Redesigning a nanobody against a DUF1902 protein

The target is a DUF1902 domain-containing protein from Pseudohalocynthiibacter aestuariivivens.

Target sequence: MKNRLINITATWDGKTGIWVATSTDVQGLAIEAERPEDLESKAETAIANLLGLSDAEALDVIIRFQWIA

Starting nanobody, numbered sequentially along the chain: QVQLQESGGGLVQPGGSLRLSCAASGLDESIDAVGWFRQAPGKEREFVAMIRFGSGKTDYADSVKGRFTISRDNGKNTVYLQMDSLKPEDTAVYYCAASIPYIRRYREPEYYDSWGQGTQVTVSS

Predicted complex (target, then binder):
């Protein structure tokens, strides 16, 4: 199995009511969402796009979220 | 390292119900997901159900959809599998598995790094 671990830091912005996420592992990753489930989905897409992954490669990505509220 | 312990297995007649429990301990890290898998004699371990702890997302194998329900104690690391309308083909050893990271291939057992020892479920007349 070819697994790639991507670390994402997700920070809650209480003033806007959104999660804002960045990663030191994926240059240029900047996503936001109101719900954690939506942020997770956006992360899958952003990682694949920014790293130029095929569909098969994208499915092997493992994400470690650090949620900071 | 997360440690998992299943319980609740047993012998039941077709059409009966069982509730399996998966208790997690050793929590230096937050669990992202728990999956249930099962293995019948001579077969490969197959996906049954999963739940993500953060979002609450669940998913089920087609063969159990509508009959099995995965759930989690609120704020705790105990996961349940309610199994209703049991059939002889549900006979297997049931395993819970946990992943600390978010995994996309949650139906594939090799993506989980912590496993319980299993609990036997037998559905027989």
């Amino acid at each position: 199995m070819k697994n790639r671990l991507i670390n994402i830091t997700a920070t809650w912005d209480g003033k806007t009511g959104i999660w804002v996420a960045t990663s030191t592992d994926v240059q240029g990753l900047a996503i936001e969402a109101e719900r954690p489930e939506d942020l997770e989905s956006k992360a899958e897409t952003a990682i694949a796009n920014l790293l130029g992954l095929s569909d098969a490669e994208a499915l092997d990505v493992i994400i470690r979220f650090q949620w900071i509220a | 390292q997360v440690q998992l312990q299943e319980s609740g297995g047993g012998l039941v007649q077709p059409g009966g119900s069982l509730r399996l429990s998966c208790a997690a301990s050793g929590l230096d890290e937050s669990i992202d997901a728990v999956g249930w898998f099962r293995q019948a004699p001579g077969k490969e371990r197959e996906f049954v159900a999963m739940i993500r702890f953060g979002s609450g997302k669940t998913d089920y194998a087609d063969s159990v959809k509508g009959r099995f329900t995965i759930s989690r104690d609120n704020g705790k690391n105990t996961v349940y599998l309610q199994m209703d309308s049991l059939k002889p083909e549900d006979t297997a050893v049931y395993y819970c598995a946990a992943s600390i990271p978010y995994i996309r291939r949650y139906r594939e057992p090799e993506y989980y790094d912590s496993w319980g020892q299993g609990t036997q479920v037998t559905v027989s007349s």

Every structure and outcome here is a computed prediction, with no measured affinity behind it.

Q: With the starting nanobody as the reference, what does Y111F in CDR3 do?

A: The change is predicted to be tolerated, leaving the reference as it is. The binder's Tyr111 rests against the target's Asn3 and hydrogen bonds to Asn3 and Asp60. Phenylalanine, which lacks the hydroxyl, loses those bonds but still lies against Asn3. The bonds therefore seem to add little.

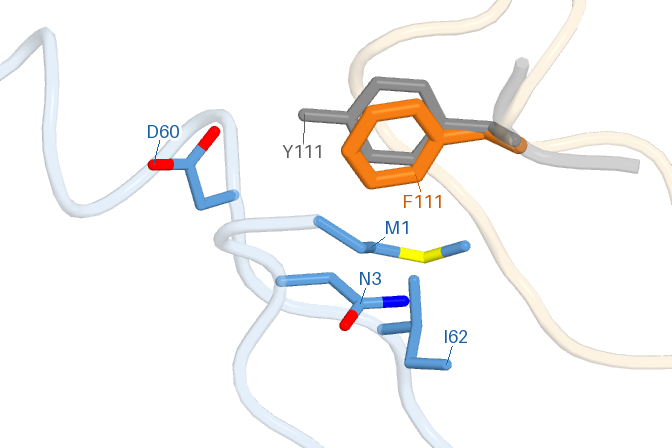
Y111F near target Met1, Asn3, Asp60 and Ile62, with the old side chain in gray, the new one in orange and target residues in blue. Each close-up shows one of several predicted models, with close polar atoms joined by dashes; a bond that most other predictions lack is treated as absent in the text.

Q: What happens with R104K, also in CDR3?

A: This step is predicted to be damaging and is dropped. The binder's Arg104 lies against the target's Glu44, Ala58 and Leu59, forming a salt bridge with Glu44 and a hydrogen bond to the backbone of Ala58. With lysine, the nanobody has no reliably modelled placement. Positive charge alone appears insufficient, perhaps because arginine's broad guanidinium group can reach both partners at once.

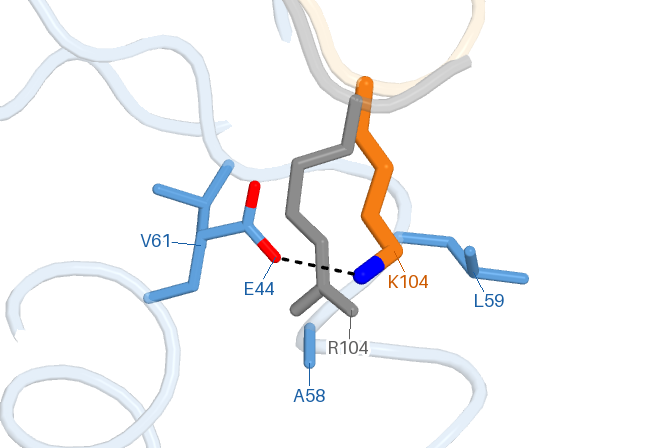
R104K with target Glu44, Ala58, Leu59 and Val61.

Q: How does R104Y fare?

A: Tyrosine is also predicted to be damaging, so Arg104 stays. The way this variant sits on the target is uncertain. Tyrosine offers a flat surface and a hydrogen bond donor, but it cannot form the salt bridge with target Glu44, and its rigid ring may fit poorly where arginine's flexible chain lay.

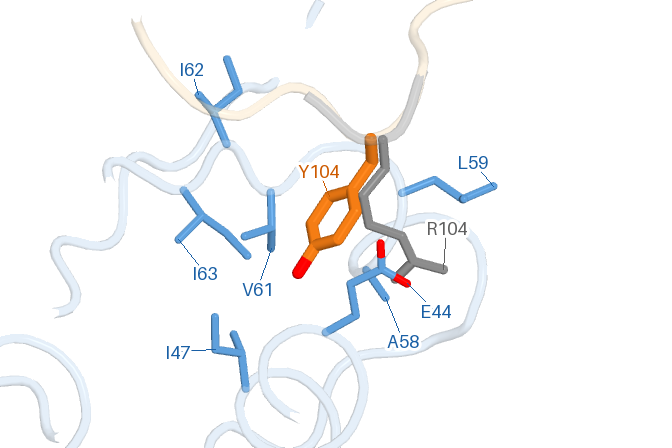
R104Y laid onto the reference pose, with target residues including Glu44, Ala58 and Leu59.

Q: What is the effect of Y102F in CDR3?

A: The predicted effect is damaging, and the change is discarded. The binder's Tyr102 nestles between the target's helical Glu40 and Glu44 and its strand residues Ile63 and Phe65. It hydrogen bonds to Glu44 and pairs backbone to backbone with Ile63. Phenylalanine removes only the hydroxyl, yet the modelled complex becomes unreliable. That suggests the bond to Glu44 matters much more than those made by the binder's Tyr111.

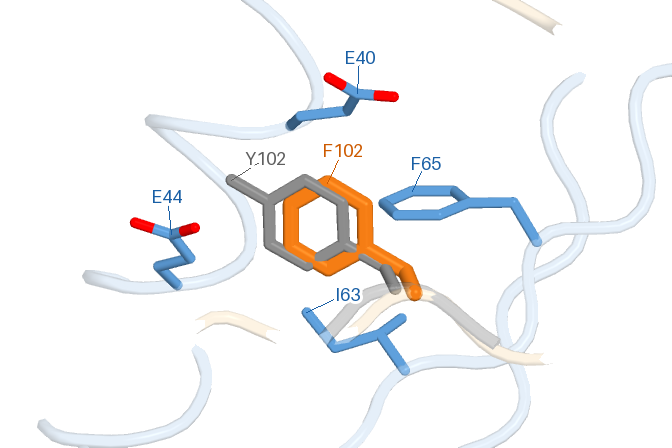
Y102F with target Glu40, Glu44, Ile63 and Phe65.

Q: What about R105Y, further along CDR3?

A: It is predicted to be damaging, and the reference holds. The binder's Arg105 leans on the target's Leu59 and forms a salt bridge with Asp60, both in a helical stretch. The tyrosine variant finds no convincing position on the target. A ring could in principle cover a leucine, but it offers no positive charge for the aspartate.

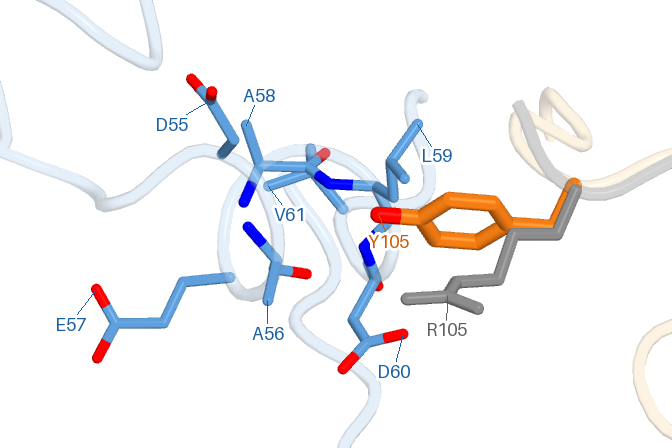
R105Y laid onto the reference pose, with target residues including Leu59 and Asp60.

Q: What comes of combining R52L in CDR2 with Y111K in CDR3?

A: Together they are predicted to be damaging, and neither is kept. In the reference, the binder's Arg52 only grazes target Glu40, while Tyr111 meets target Asn3 and Asp60. The double variant has no dependable modelled arrangement. Losing a positive charge near Glu40 could be responsible, as could losing the ring that phenylalanine preserved at 111, but this step cannot separate them.

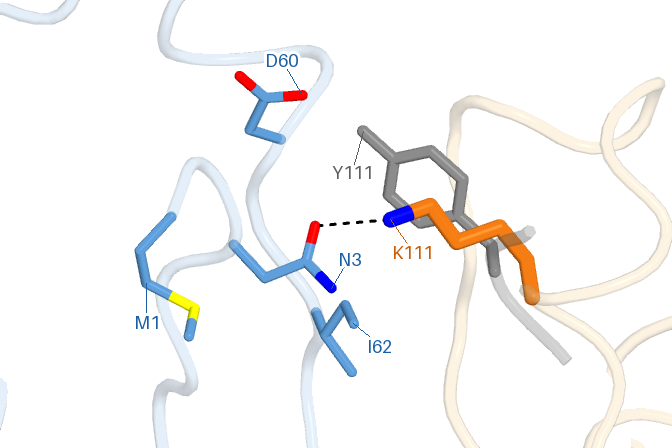
Y111K with target Met1, Asn3, Asp60 and Ile62.

Q: How does the design respond to R105W?

A: Tryptophan is predicted to be damaging and is set aside. Arginine's contacts with target Leu59 and Asp60 give way to a complex too uncertain to interpret. As with tyrosine, a large aromatic surface apparently cannot stand in for the salt bridge, though bulk could also be a problem.

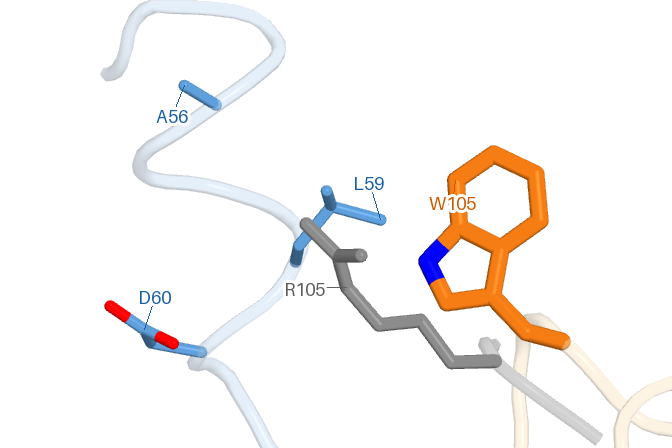
R105W with target Ala56, Leu59 and Asp60.

Q: And what does R105A do?

A: This too is predicted to be damaging, so Arg105 remains. Alanine has neither the length to cover target Leu59 nor the charge to pair with Asp60, and no clear binding geometry emerges. Since a small residue also does worse, crowding alone is unlikely to explain the results at this position.

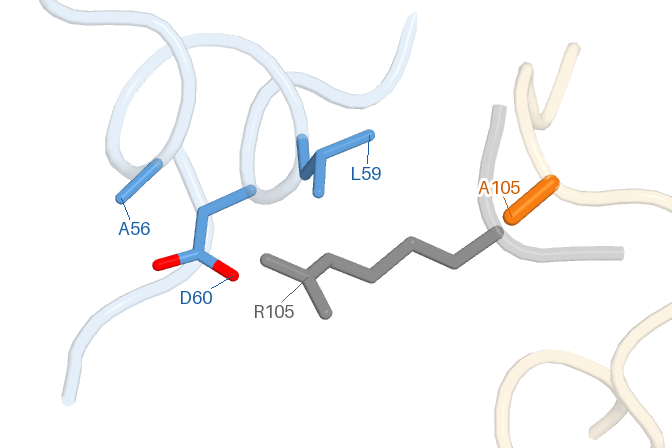
R105A with target Ala56, Leu59 and Asp60.

Q: Over in CDR1, what follows from E29D?

A: The step is predicted to be tolerated, with no real gain, and is not carried forward. The binder's Glu29 forms a salt bridge with Arg64 on a target strand. Aspartate has the same charge but is one carbon shorter, and it makes no lasting contact. That bridge seems dispensable.

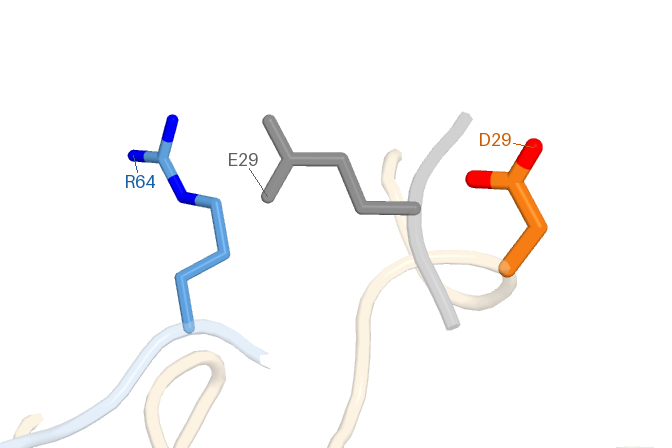
E29D with target Arg64.

Q: Back in CDR3, what does I103M bring?

A: Methionine is predicted to be tolerated, and the reference stays the same. The binder's Ile103 sits against Ile62 on the target strand, whereas the unbranched, more flexible methionine only brushes Val61 and Ile62. Snug packing here appears less important than the interactions of the binder residues on either side.

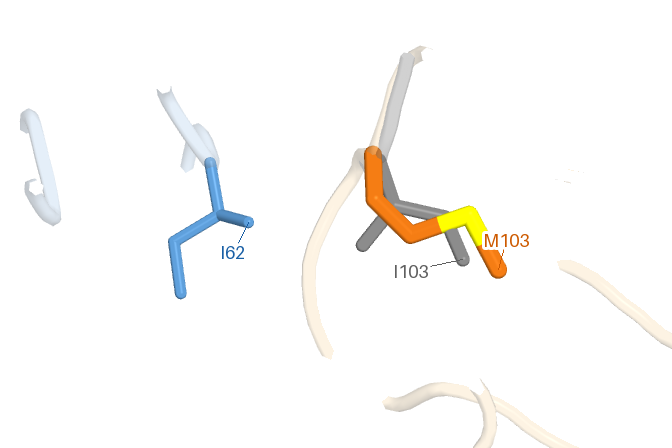
I103M with target Ile62.

Q: What happens when Y102S and E110R, both in CDR3, come together?

A: The pair is predicted to be damaging, and both changes are dropped. Serine gives up the ring that the binder's Tyr102 places among target Glu40, Glu44, Ile63 and Phe65, while the binder's Glu110 had only a glancing contact with target Met1. The variant cannot be placed with confidence. The Y102F result makes serine a plausible cause, but the charge reversal at 110 is never tested alone.

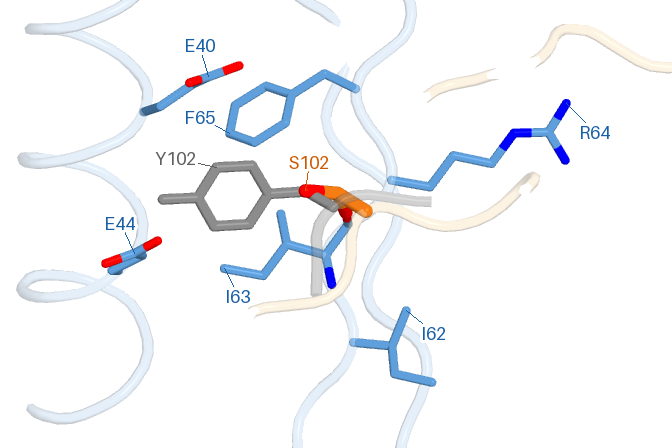
Y102S with target residues including Glu40, Glu44, Ile63 and Phe65.

Q: How does R105N turn out?

A: Asparagine is predicted to be damaging and is not adopted. It can donate hydrogen bonds, but it is short and neutral, and the modelled position of the nanobody again becomes doubtful. Every replacement tried here removes the positive charge, which points to the salt bridge with target Asp60, perhaps helped by arginine's reach across Leu59.

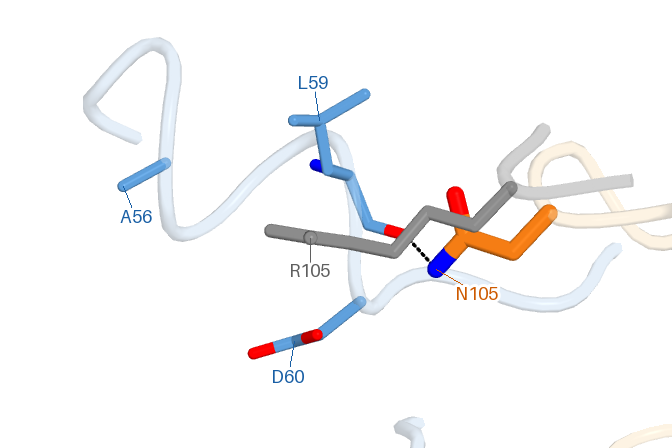
R105N with target Ala56, Leu59 and Asp60.

Q: What do I100T and P101W do together in CDR3?

A: They are predicted to be advantageous, and the double variant becomes the reference. The binder's Ile100 only skimmed target Arg64, and Thr100 has no persistent contact. Meanwhile, Pro101 lay against target Ile62 alone, whereas Trp101 spreads over Leu5, Ile62 and Arg64. A broad indole ring suits these strand residues, with their aliphatic surfaces and arginine's flat end. That wider coverage may explain the gain, although neither change is tested separately.

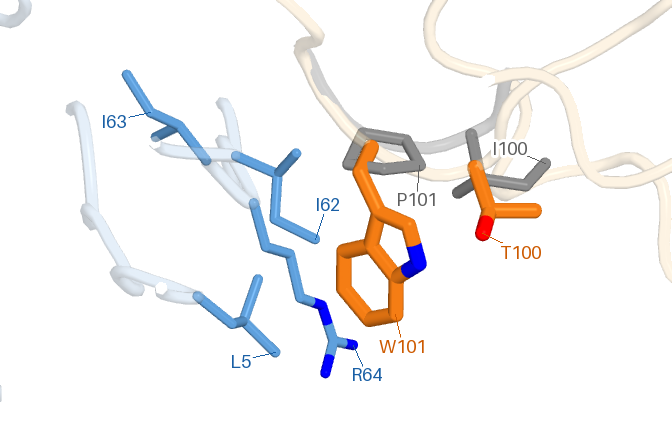
P101W and I100T with target Leu5, Ile62, Ile63 and Arg64.

Q: On this reference, what does G54F in CDR2 do?

A: It is predicted to be strongly advantageous and joins Thr100 and Trp101 in the new reference. With no side chain, the binder's Gly54 made only faint contact with target Glu40 and Trp67. Phe54 settles against the strand residues Trp19 and Trp67 and against Pro36 in a helix. Tryptophan and proline rings are good partners for an aromatic side chain, so the gain probably comes from covering a hydrophobic patch that glycine left open.

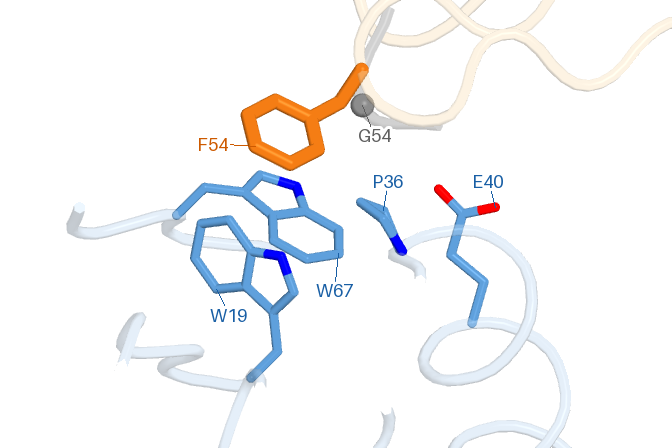
G54F with target Trp19, Pro36, Glu40 and Trp67.

Q: What is the outcome of Y102R in CDR3?

A: The change is predicted to be severely damaging, so Tyr102 is retained. Arginine might seem a natural partner for target Glu40 and Glu44, but the variant yields no trustworthy complex. Taken with the phenylalanine and serine variants, this suggests that the site needs both a ring against target Ile63 and Phe65 and a hydroxyl positioned for Glu44.

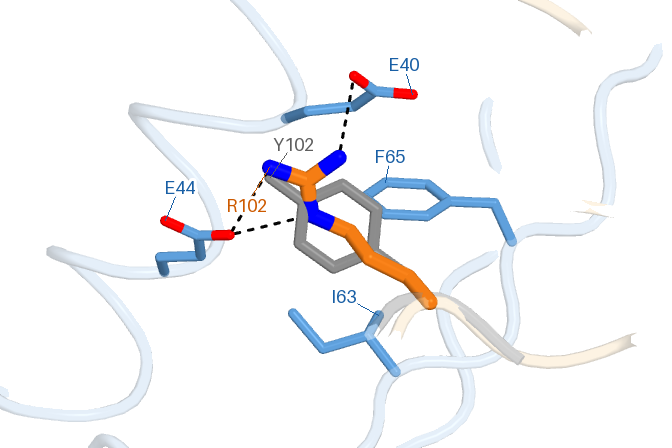
Y102R with target Glu40, Glu44, Ile63 and Phe65.

Q: What does T100R do in the same loop?

A: Arginine is predicted to be advantageous, and it enters the reference alongside Phe54 and Trp101. Neither threonine nor arginine at this binder position holds a steady contact with the target, so the contacts do not explain the gain. An effect on loop shape or overall charge is possible but unproven.

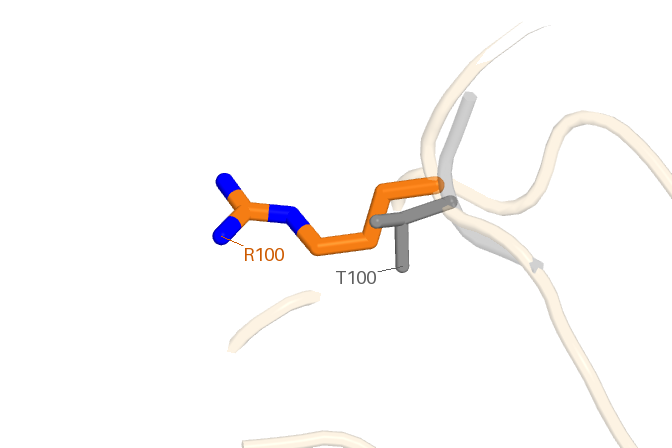
A close-up of T100R, with no target residue near enough to be drawn.

Q: Returning to CDR2, how does F54D fare?

A: Aspartate is predicted to be very damaging, and Phe54 stays. The binder's Asp54 still touches target Trp67 and even hydrogen bonds to it. However, it loses the packing against Trp19 and Pro36 and brings a negative charge close to Glu40. Lost hydrophobic contact and charge repulsion probably both outweigh the new bond.

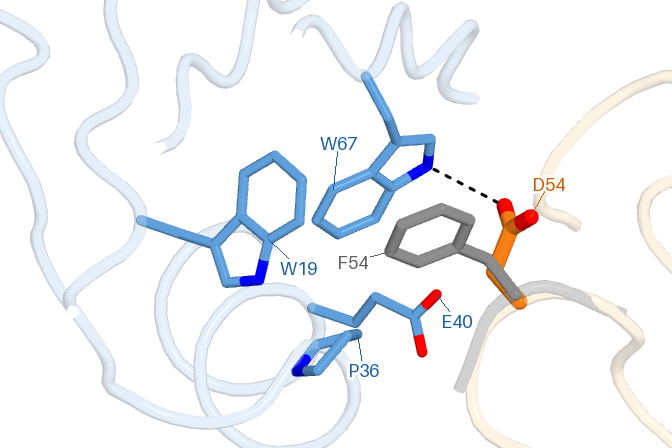
F54D with target Trp19, Pro36, Glu40 and Trp67.

Q: What happens with R104E in CDR3?

A: This reversal of charge is predicted to be heavily damaging and is discarded. No credible placement is found for the variant. Glutamate would face target Glu44 with a like charge, and it cannot donate arginine's hydrogen bond to the Ala58 backbone. Along with lysine and tyrosine, it supports the inference that this site needs both arginine's charge and its shape.

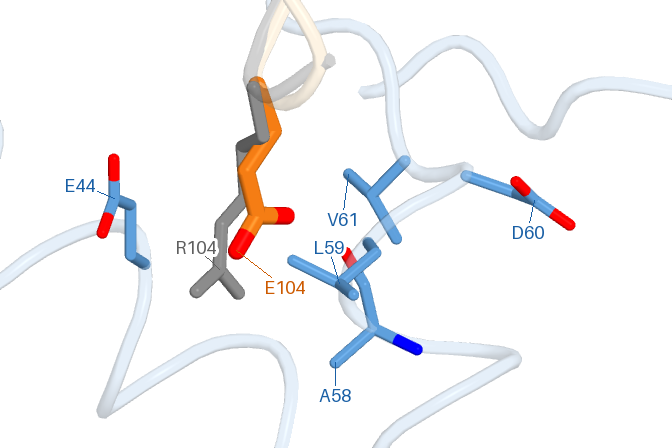
R104E laid onto the reference pose, with target residues including Glu44, Ala58 and Leu59.

The best design overall carries G54F, I100R and P101W relative to the start. It is predicted to bind far better than the starting nanobody, and its interface is modelled with confidence.

Final sequence: QVQLQESGGGLVQPGGSLRLSCAASGLDESIDAVGWFRQAPGKEREFVAMIRFFSGKTDYADSVKGRFTISRDNGKNTVYLQMDSLKPEDTAVYYCAASRWYIRRYREPEYYDSWGQGTQVTVSS

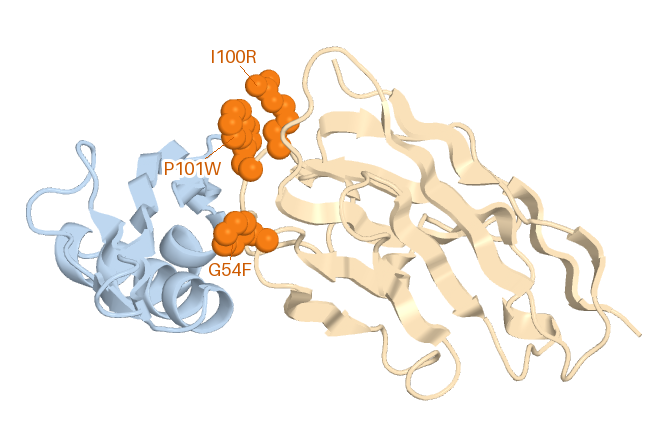
The whole final complex, with the target in pale blue, the binder in pale orange and the side chains that differ from the start as orange spheres.

What the predictions favor against this target is a CDR3 anchored by Tyr102, Arg104 and Arg105. Tyrosine at 102 sits between the target's helix and strand, bonding to Glu44 and pairing with the Ile63 backbone. Arginine at 104 links target Glu44 to the Ala58 backbone, and arginine at 105 covers Leu59 while pairing with Asp60. Every variant that replaces one of these anchors is predicted to be damaging, even the conservative Y102F and R104K.

Around this core, the predictions favor aromatic side chains on the target's hydrophobic patches. Phenylalanine at binder position 54, against Trp19, Pro36 and Trp67, is the clearest gain. Tryptophan at 101, over Leu5, Ile62 and Arg64, is a likely contributor, and arginine at 100 is favored over threonine for reasons the contacts leave open. There is some freedom for similar residues at binder positions 29, 103 and 111. The things to avoid are disturbing the anchors, leaving the patch by Trp19 uncovered, and placing acidic side chains beside the target's Glu40 or Glu44.